# Substitutions in a minibinder against a phage Gp13 family protein

The target was a phage Gp13 family protein from Phascolarctobacterium succinatutens.

Target sequence: MDWKLPKEDKTILKVSKLNIAQLCDFRENMREEDRLEWYYASGTSFGLTEVQELFNALCLYDDETHRVYAIGGLEDSSLIWVVCTKEVDVHPIKFLRFCKPFLKQWMTTRSAVYNYVWLKNERHVQWLKWLGAEFSDYKYINGEPFQKFTLYKVKE

Starting binder sequence: SLTDAEYRAKGEAIIAILENALENGTDPEAQVSNDSALLIGLSEYPDLGDRIEELFDEVAEQQ

Computed backbone of the complex, before any changes:
Amino acid sequence: MDWKLPKEDKTILKVSKLNIAQLCDFRENMREEDRLEWYYASGTSFGLTEVQELFNALCLYDDETHRVYAIGGLEDSSLIWVVCTKEVDVHPIKFLRFCKPFLKQWMTTRSAVYNYVWLKNERHVQWLKWLGAEFSDYKYINGEPFQKFTLYKVKE
Amino acid sequence: SLTDAEYRAKGEAIIAILENALENGTDPEAQVSNDSALLIGLSEYPDLGDRIEELFDEVAEQQ
């Protein structure tokens, strides 16, 4: 298979360590379903205090417009978390084209990552299925239906 | 909720948008904005999803 990378002048989504300007943009554009998922999962609203606790969070952004698409990271090397802005709905081709190559690269250092997804966050659930997640254990958190997802390293 | 035929029609519409971008230089992002059928088409219909992923790469290389 002839593996071909996008030309750098055509690849405008980048990943960096999350900074304050990016956090401000994220908070103005956060997807409502992701905000609610965070609230139900944690019992607190996503906010500035959460940013100070997420020092190693990564940010996916457009290098030309500086618009944030997503922030996320890993806790304890295996608990993956991701929250998105409305940009993922407005520019779905740009977002989705980035996701699988990034996940593959990220999974080179680990065998699996997991978390729980709010089942009412339907686009997030479909996105995880598209990424190849396996779903298991149902769980109610703060009265809302969540389900465990696991993303495994691709193996033979 | 959408039927199987309606989901497939959305996936085929996305393919048509991407093929038009390759052929005529149209902007595919402008035509698929705010449409979750892309995600559904990719995850629920592998024959459509595989074609859409191929088109993602071809469109990006042209642009």

All structures and effects on binding described here were predicted by computer rather than measured.

## Binder helices 3 and 4

The first mutant combined L38M and D57L and was a poorer predicted binder than the starting design, which remained the parent. Binder L38 had rested against target P92 and L96, while D57 had only grazed target R97. Methionine is more flexible than leucine, and D57L removed a negative charge near an arginine. Either might have been costly, but the model could not place the mutant reliably.

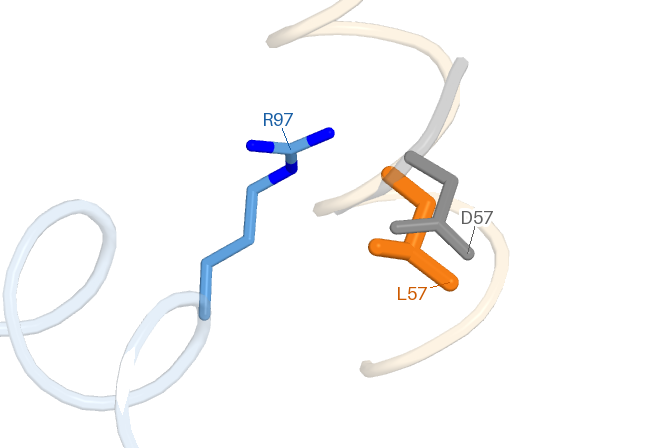
D57L near target R97, with the mutant overlaid on the parent's pose; the old side chain is gray, the new one orange and target residues blue. Only one of the repeated predictions is pictured each time, with dashes for its possible hydrogen bonds; some don't hold up in repeat predictions, and the text doesn't count them.

A37D, S43G and G49Q together were predicted to improve binding. Binder A37 and G49 had made no lasting contact with the target. Now D37 formed a salt bridge with target R123, despite lying near the like charge of target D89, and Q49 lay against target W130. G43 gave up the serine's contact with W130 but still hydrogen-bonded to target Q126, through its own backbone. The new contacts may explain the gain, although the binder also shifted and no substitution was tested alone. This mutant became the parent.

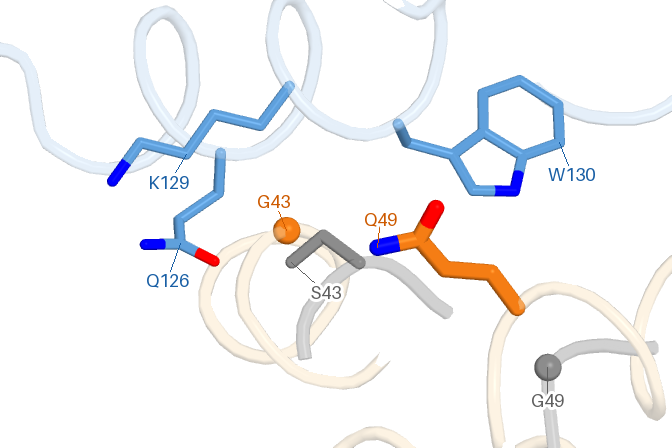
S43G and G49Q with target Q126, K129 and W130.

With I40F alone, the binder was more likely to bind, by the model. The isoleucine had touched target E122 and R123. In a pose that shifted again, the phenylalanine reached target P92, F95, L96, R123, Q126 and W127, and binder V32 and S33 settled against the target as well. The larger ring probably covered this substantially hydrophobic patch more fully. F40 was carried forward.

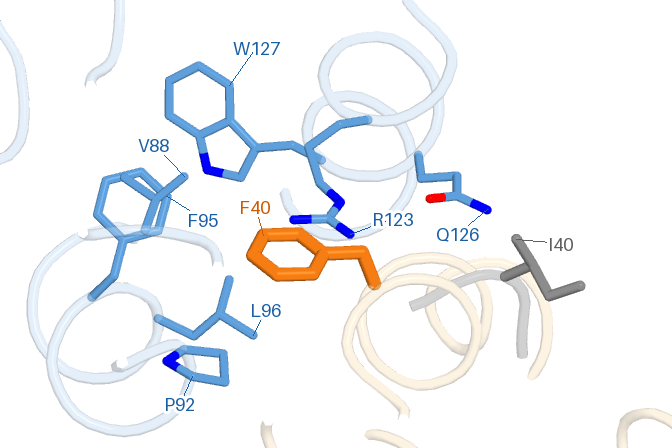
I40F among target P92, F95, L96, R123, Q126 and W127, with the parent overlaid on the new pose.

## Binder helix 2 and neighbouring contacts

The next mutant carried P28A, E29A and E44R and was predicted to bind far worse, so the parent was kept. In the parent, P28 leaned on target I93, and E29 lay against target H91 and I93 while hydrogen-bonding to the backbone of I93 and K94. Binder E44 formed a salt bridge with target K129. Alanine cannot make those side-chain hydrogen bonds, and arginine would put a positive charge beside the lysine. No dependable pose emerged, and the loss could not be assigned to one substitution.

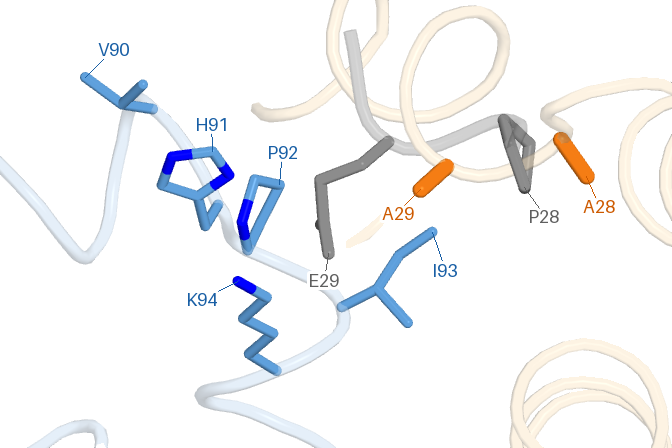
E29A and P28A beside target H91, I93 and K94.

E29T, L42F and Q49S gave a far poorer predicted binder and were discarded. The mutant again lacked a reliable pose. Threonine is shorter than glutamate and uncharged, and serine was probably too short to replace binder Q49, which had touched target W130 and hydrogen-bonded to its backbone. Binder L42 had only brushed W130, and the effect of enlarging it could not be separated from the others.

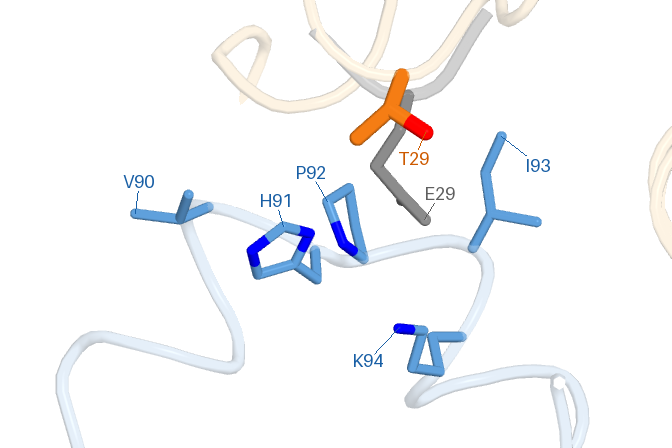
E29T near target H91, I93 and K94, with the mutant overlaid on the parent's pose.

E29K by itself made the design far less likely to bind, by the model, and was not kept. This single change was enough to leave the binder without a credible placement. Target I93 and K94 lie in the first turn of a helix, where backbone NH groups are free to bond with a carboxylate. Binder E29 probably capped that helix end. Lysine cannot accept such bonds and brings the opposite charge, and a lost cap would also fit the alanine and threonine mutants.

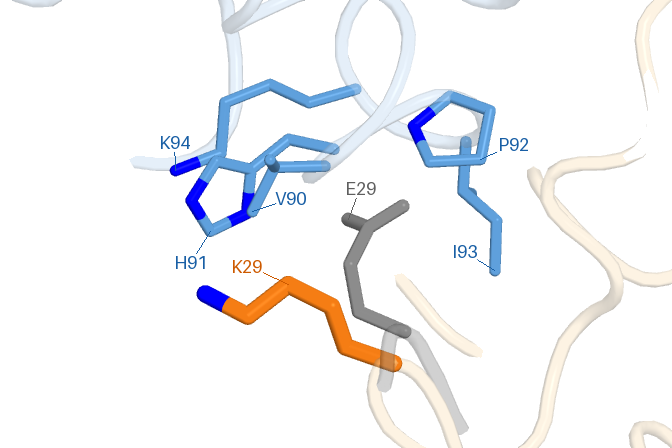
E29K near target H91, I93 and K94, with the mutant overlaid on the parent's pose.

## Binder helix 3 and its surroundings

The pair L39I and Q63Y was predicted to impair binding, and the parent stood. Binder L39 had contacted target P92, L96 and W130, whereas I39 met P92 and I93, and binder E29 lost its hydrogen bond to the I93 backbone. At the binder's C terminus, Y63 merely traded a glancing contact with target T11 for one with R97. Isoleucine branches closer to the backbone than leucine and may have fitted less well, though it was not tested alone.

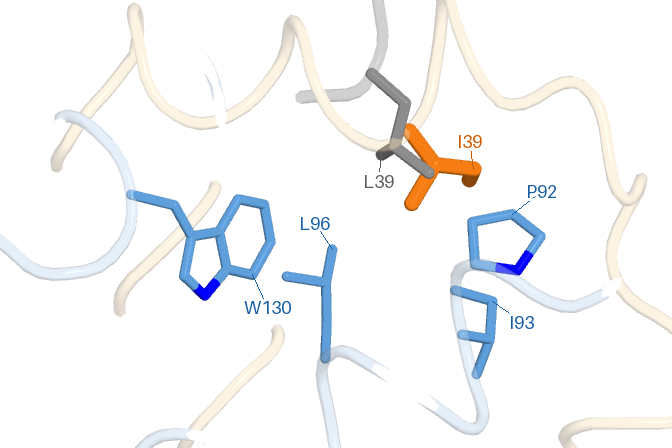
L39I with target P92, I93, L96 and W130.

S33A, in the loop after binder helix 2, yielded a better predicted binder and was added to the parent. Both serine and alanine lay against target V90 and P92, so the contacts did not account for the difference. Removing a hydroxyl from beside these nonpolar side chains may have lowered the cost of shedding water.

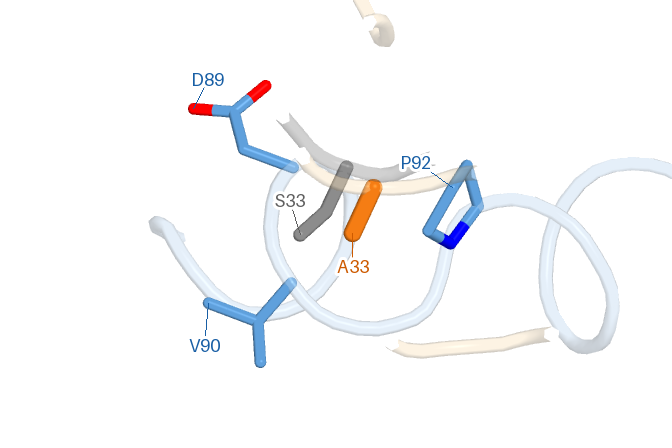
S33A beside target D89, V90 and P92.

The mutant with G41A and D50E was predicted to bind better and became the parent. Binder G41 had skimmed target Q126, but neither A41 nor E50 made a steady contact. Elsewhere, binder N34 gained a backbone-to-backbone hydrogen bond with target D89 and binder E29 reached target P92, while contacts from binder P28, A33 and S36 were lost. Alanine and glutamate favor helices more than glycine and aspartate do, so the benefit may have come indirectly from steadier helices 3 and 4.

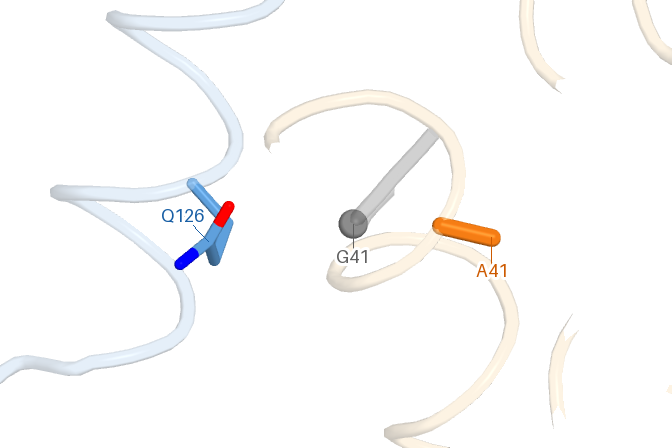
G41A near target Q126.

## The target surface from I93 to W130

The single substitution E53T was predicted to impair binding severely and was dropped. From binder helix 4, E53 had formed a salt bridge with target K100 and a hydrogen bond with target W130. Threonine lost both and retained only a faint contact with W130. The position appeared to need the reach and negative charge of glutamate.

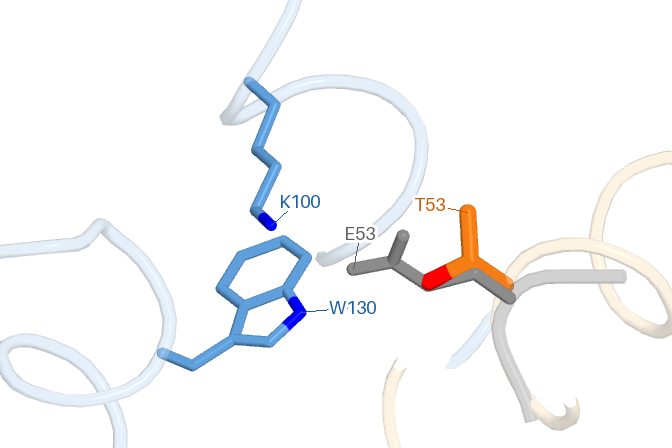
E53T with target K100 and W130.

After L39D, the binder was much less likely to bind, by the model, and leucine was retained. In the current parent, L39 nestled among target L96, R123, Q126 and W127. Aspartate kept only Q126 and formed no salt bridge with R123. A short, charged side chain probably could neither fill this site nor repay the cost of being buried there.

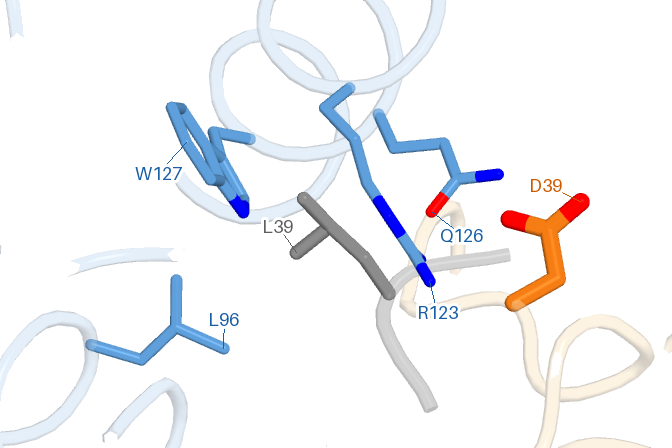
L39D with target L96, R123, Q126 and W127.

A mutant bearing L39I, G43N and E61D was a poorer predicted binder and did not replace the parent. Binder I39 touched target Q126, W127 and W130 but lost L96 and R123. N43 hydrogen-bonded to Q126 and the W130 backbone, where glycine had hardly made contact, but binder E44 lost its own bond to Q126. D61 only came within marginal reach of target R97. The added hydrogen bonds thus brought no net gain. Both I39 mutants lost the contact between position 39 and L96, which hinted that leucine's shape mattered.

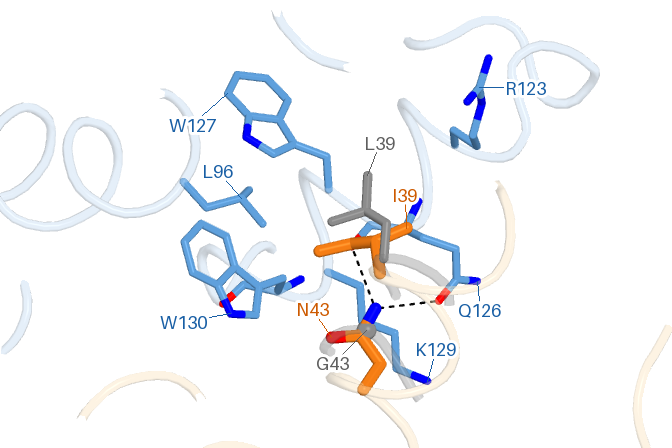
L39I and G43N with target L96, R123, Q126, W127, K129 and W130.

V59S with A60G was predicted to bind much worse, leaving the parent unchanged. In binder helix 4, V59 had covered target I93 and A60 had rested on target R97. Serine made no stable contact, glycine only grazed target K10, and the salt bridge between binder D57 and R97 disappeared. Both substitutions removed nonpolar surface, and the glycine may also have loosened the end of the helix.

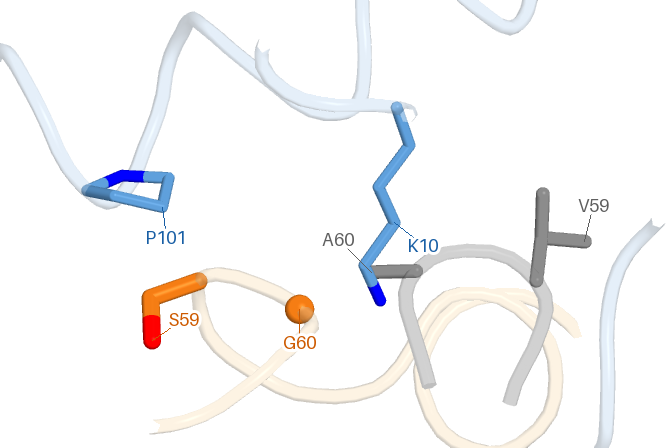
A60G and V59S with target K10 and P101, with the parent overlaid on the new pose.

L18F, in binder helix 1, made the design less likely to bind, by the model, and was set aside. The phenylalanine pressed against target I93, which leucine had scarcely reached. Binder P28 and L38 also gained contacts, but binder V59 lost its contact with I93. The ring may have crowded V59 away, although the contacts did not clearly explain the outcome.

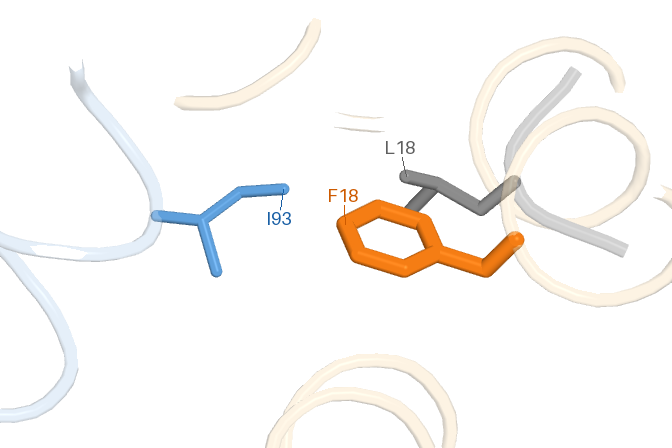
L18F beside target I93.

L39Y, L42V and F56N together produced a much poorer predicted binder, which was rejected. Binder Y39 kept target L96 and R123 and gained P92, but lost Q126 and W127. V42 still touched target W130, as leucine had. Binder F56 had spanned target I93, L96 and R97, whereas asparagine made only tenuous contact with I93 and R97. Losing that ring was a plausible cause, as was a poor fit of the bulkier tyrosine at position 39.

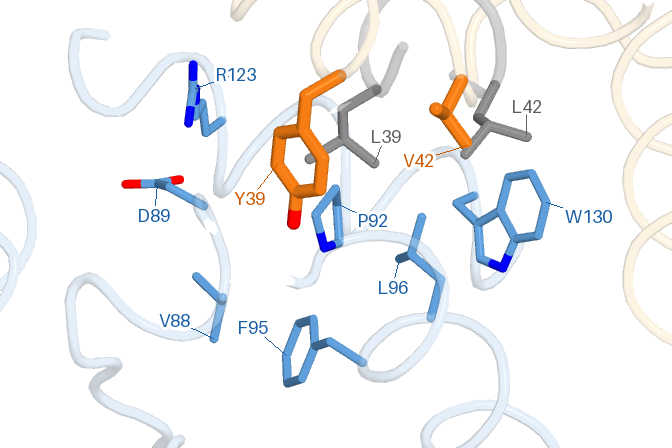
L39Y and L42V with target P92, L96, R123 and W130.

The combination of V32W and F56Y was predicted to impair binding greatly, and neither substitution was kept. Binder V32 and F56 had both lain against target I93, and the model found no trustworthy pose for the mutant. Tryptophan may have overfilled the valine's space, or the tyrosine hydroxyl may have been unwelcome beside target I93 and L96.

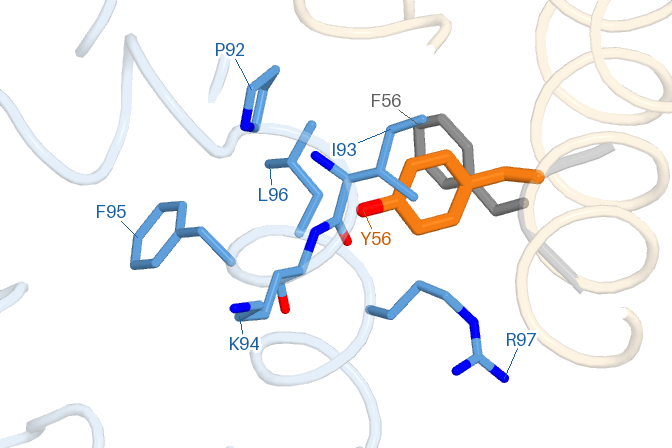
F56Y near target I93, L96 and R97, with the mutant overlaid on the parent's pose.

With A60D and E61D, the mutant was predicted to bind far worse than the parent. Binder D60 turned the alanine's contact with target R97 into a salt bridge, and position 61 stayed clear of the target. However, the binder shifted, A33 left target V90, and N34 lost its backbone hydrogen bond with target D89. The new salt bridge may have favored a less suitable pose, or the adjacent aspartates may have weakened helix 4. These substitutions were not retained.

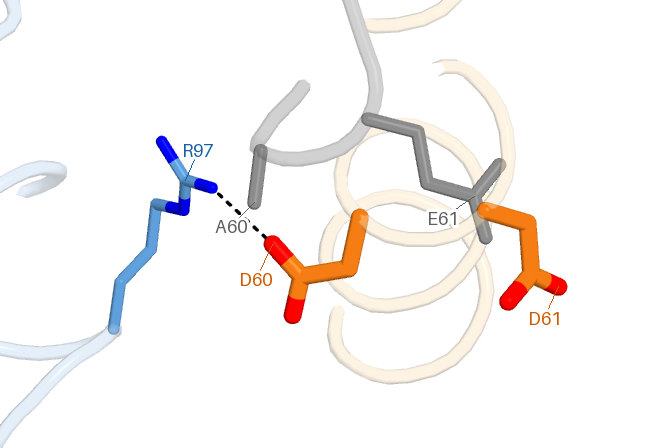
A60D and E61D near target R97, with the parent overlaid on the new pose.

## The assembled interface

The best design carried S33A, A37D, I40F, G41A, S43G, G49Q and D50E. It was a far better predicted binder than the starting design, and its interface was modelled with confidence.

Final binder sequence: SLTDAEYRAKGEAIIAILENALENGTDPEAQVANDSDLLFALGEYPDLQERIEELFDEVAEQQ

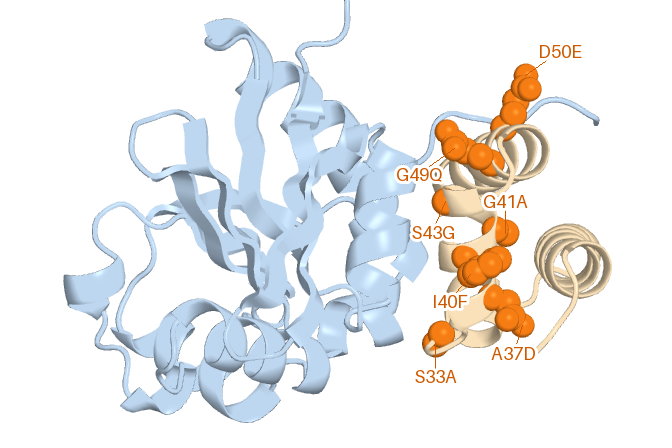
The final complex, with the target pale blue, the binder pale orange and side chains that differ from the start as orange spheres.

## What the target wants from a binder

The predictions favored glutamate at binder position 29, against the backbone of target I93 and K94, and at position 53, between target K100 and W130. They also favored leucine at binder position 39, among target L96, R123, Q126 and W127. Single substitutions supported all three. Phenylalanine was preferred over isoleucine at binder position 40, although it ended up contacting only target Q126, and alanine was preferred over serine at position 33, beside target V90.

Other preferences were less certain because they rested on combined substitutions. The model favored nonpolar binder residues V32, L38, F56, V59 and A60 over the target surface from P92 to R97, with binder L42 and Q49 against target W130. Acidic binder residues E44 and D57 paired with target K129 and R97, and helix-favoring residues at binder positions 41 and 50 may have helped without touching the target.

The predictions argued against removing the carboxylate at binder position 29 or 53, placing a charge or a differently shaped side chain at 39, and adding bulk around target I93. An extra hydrogen bond or salt bridge did not improve predicted binding in the mutants that gained one at position 43 or 60 while losing existing contacts.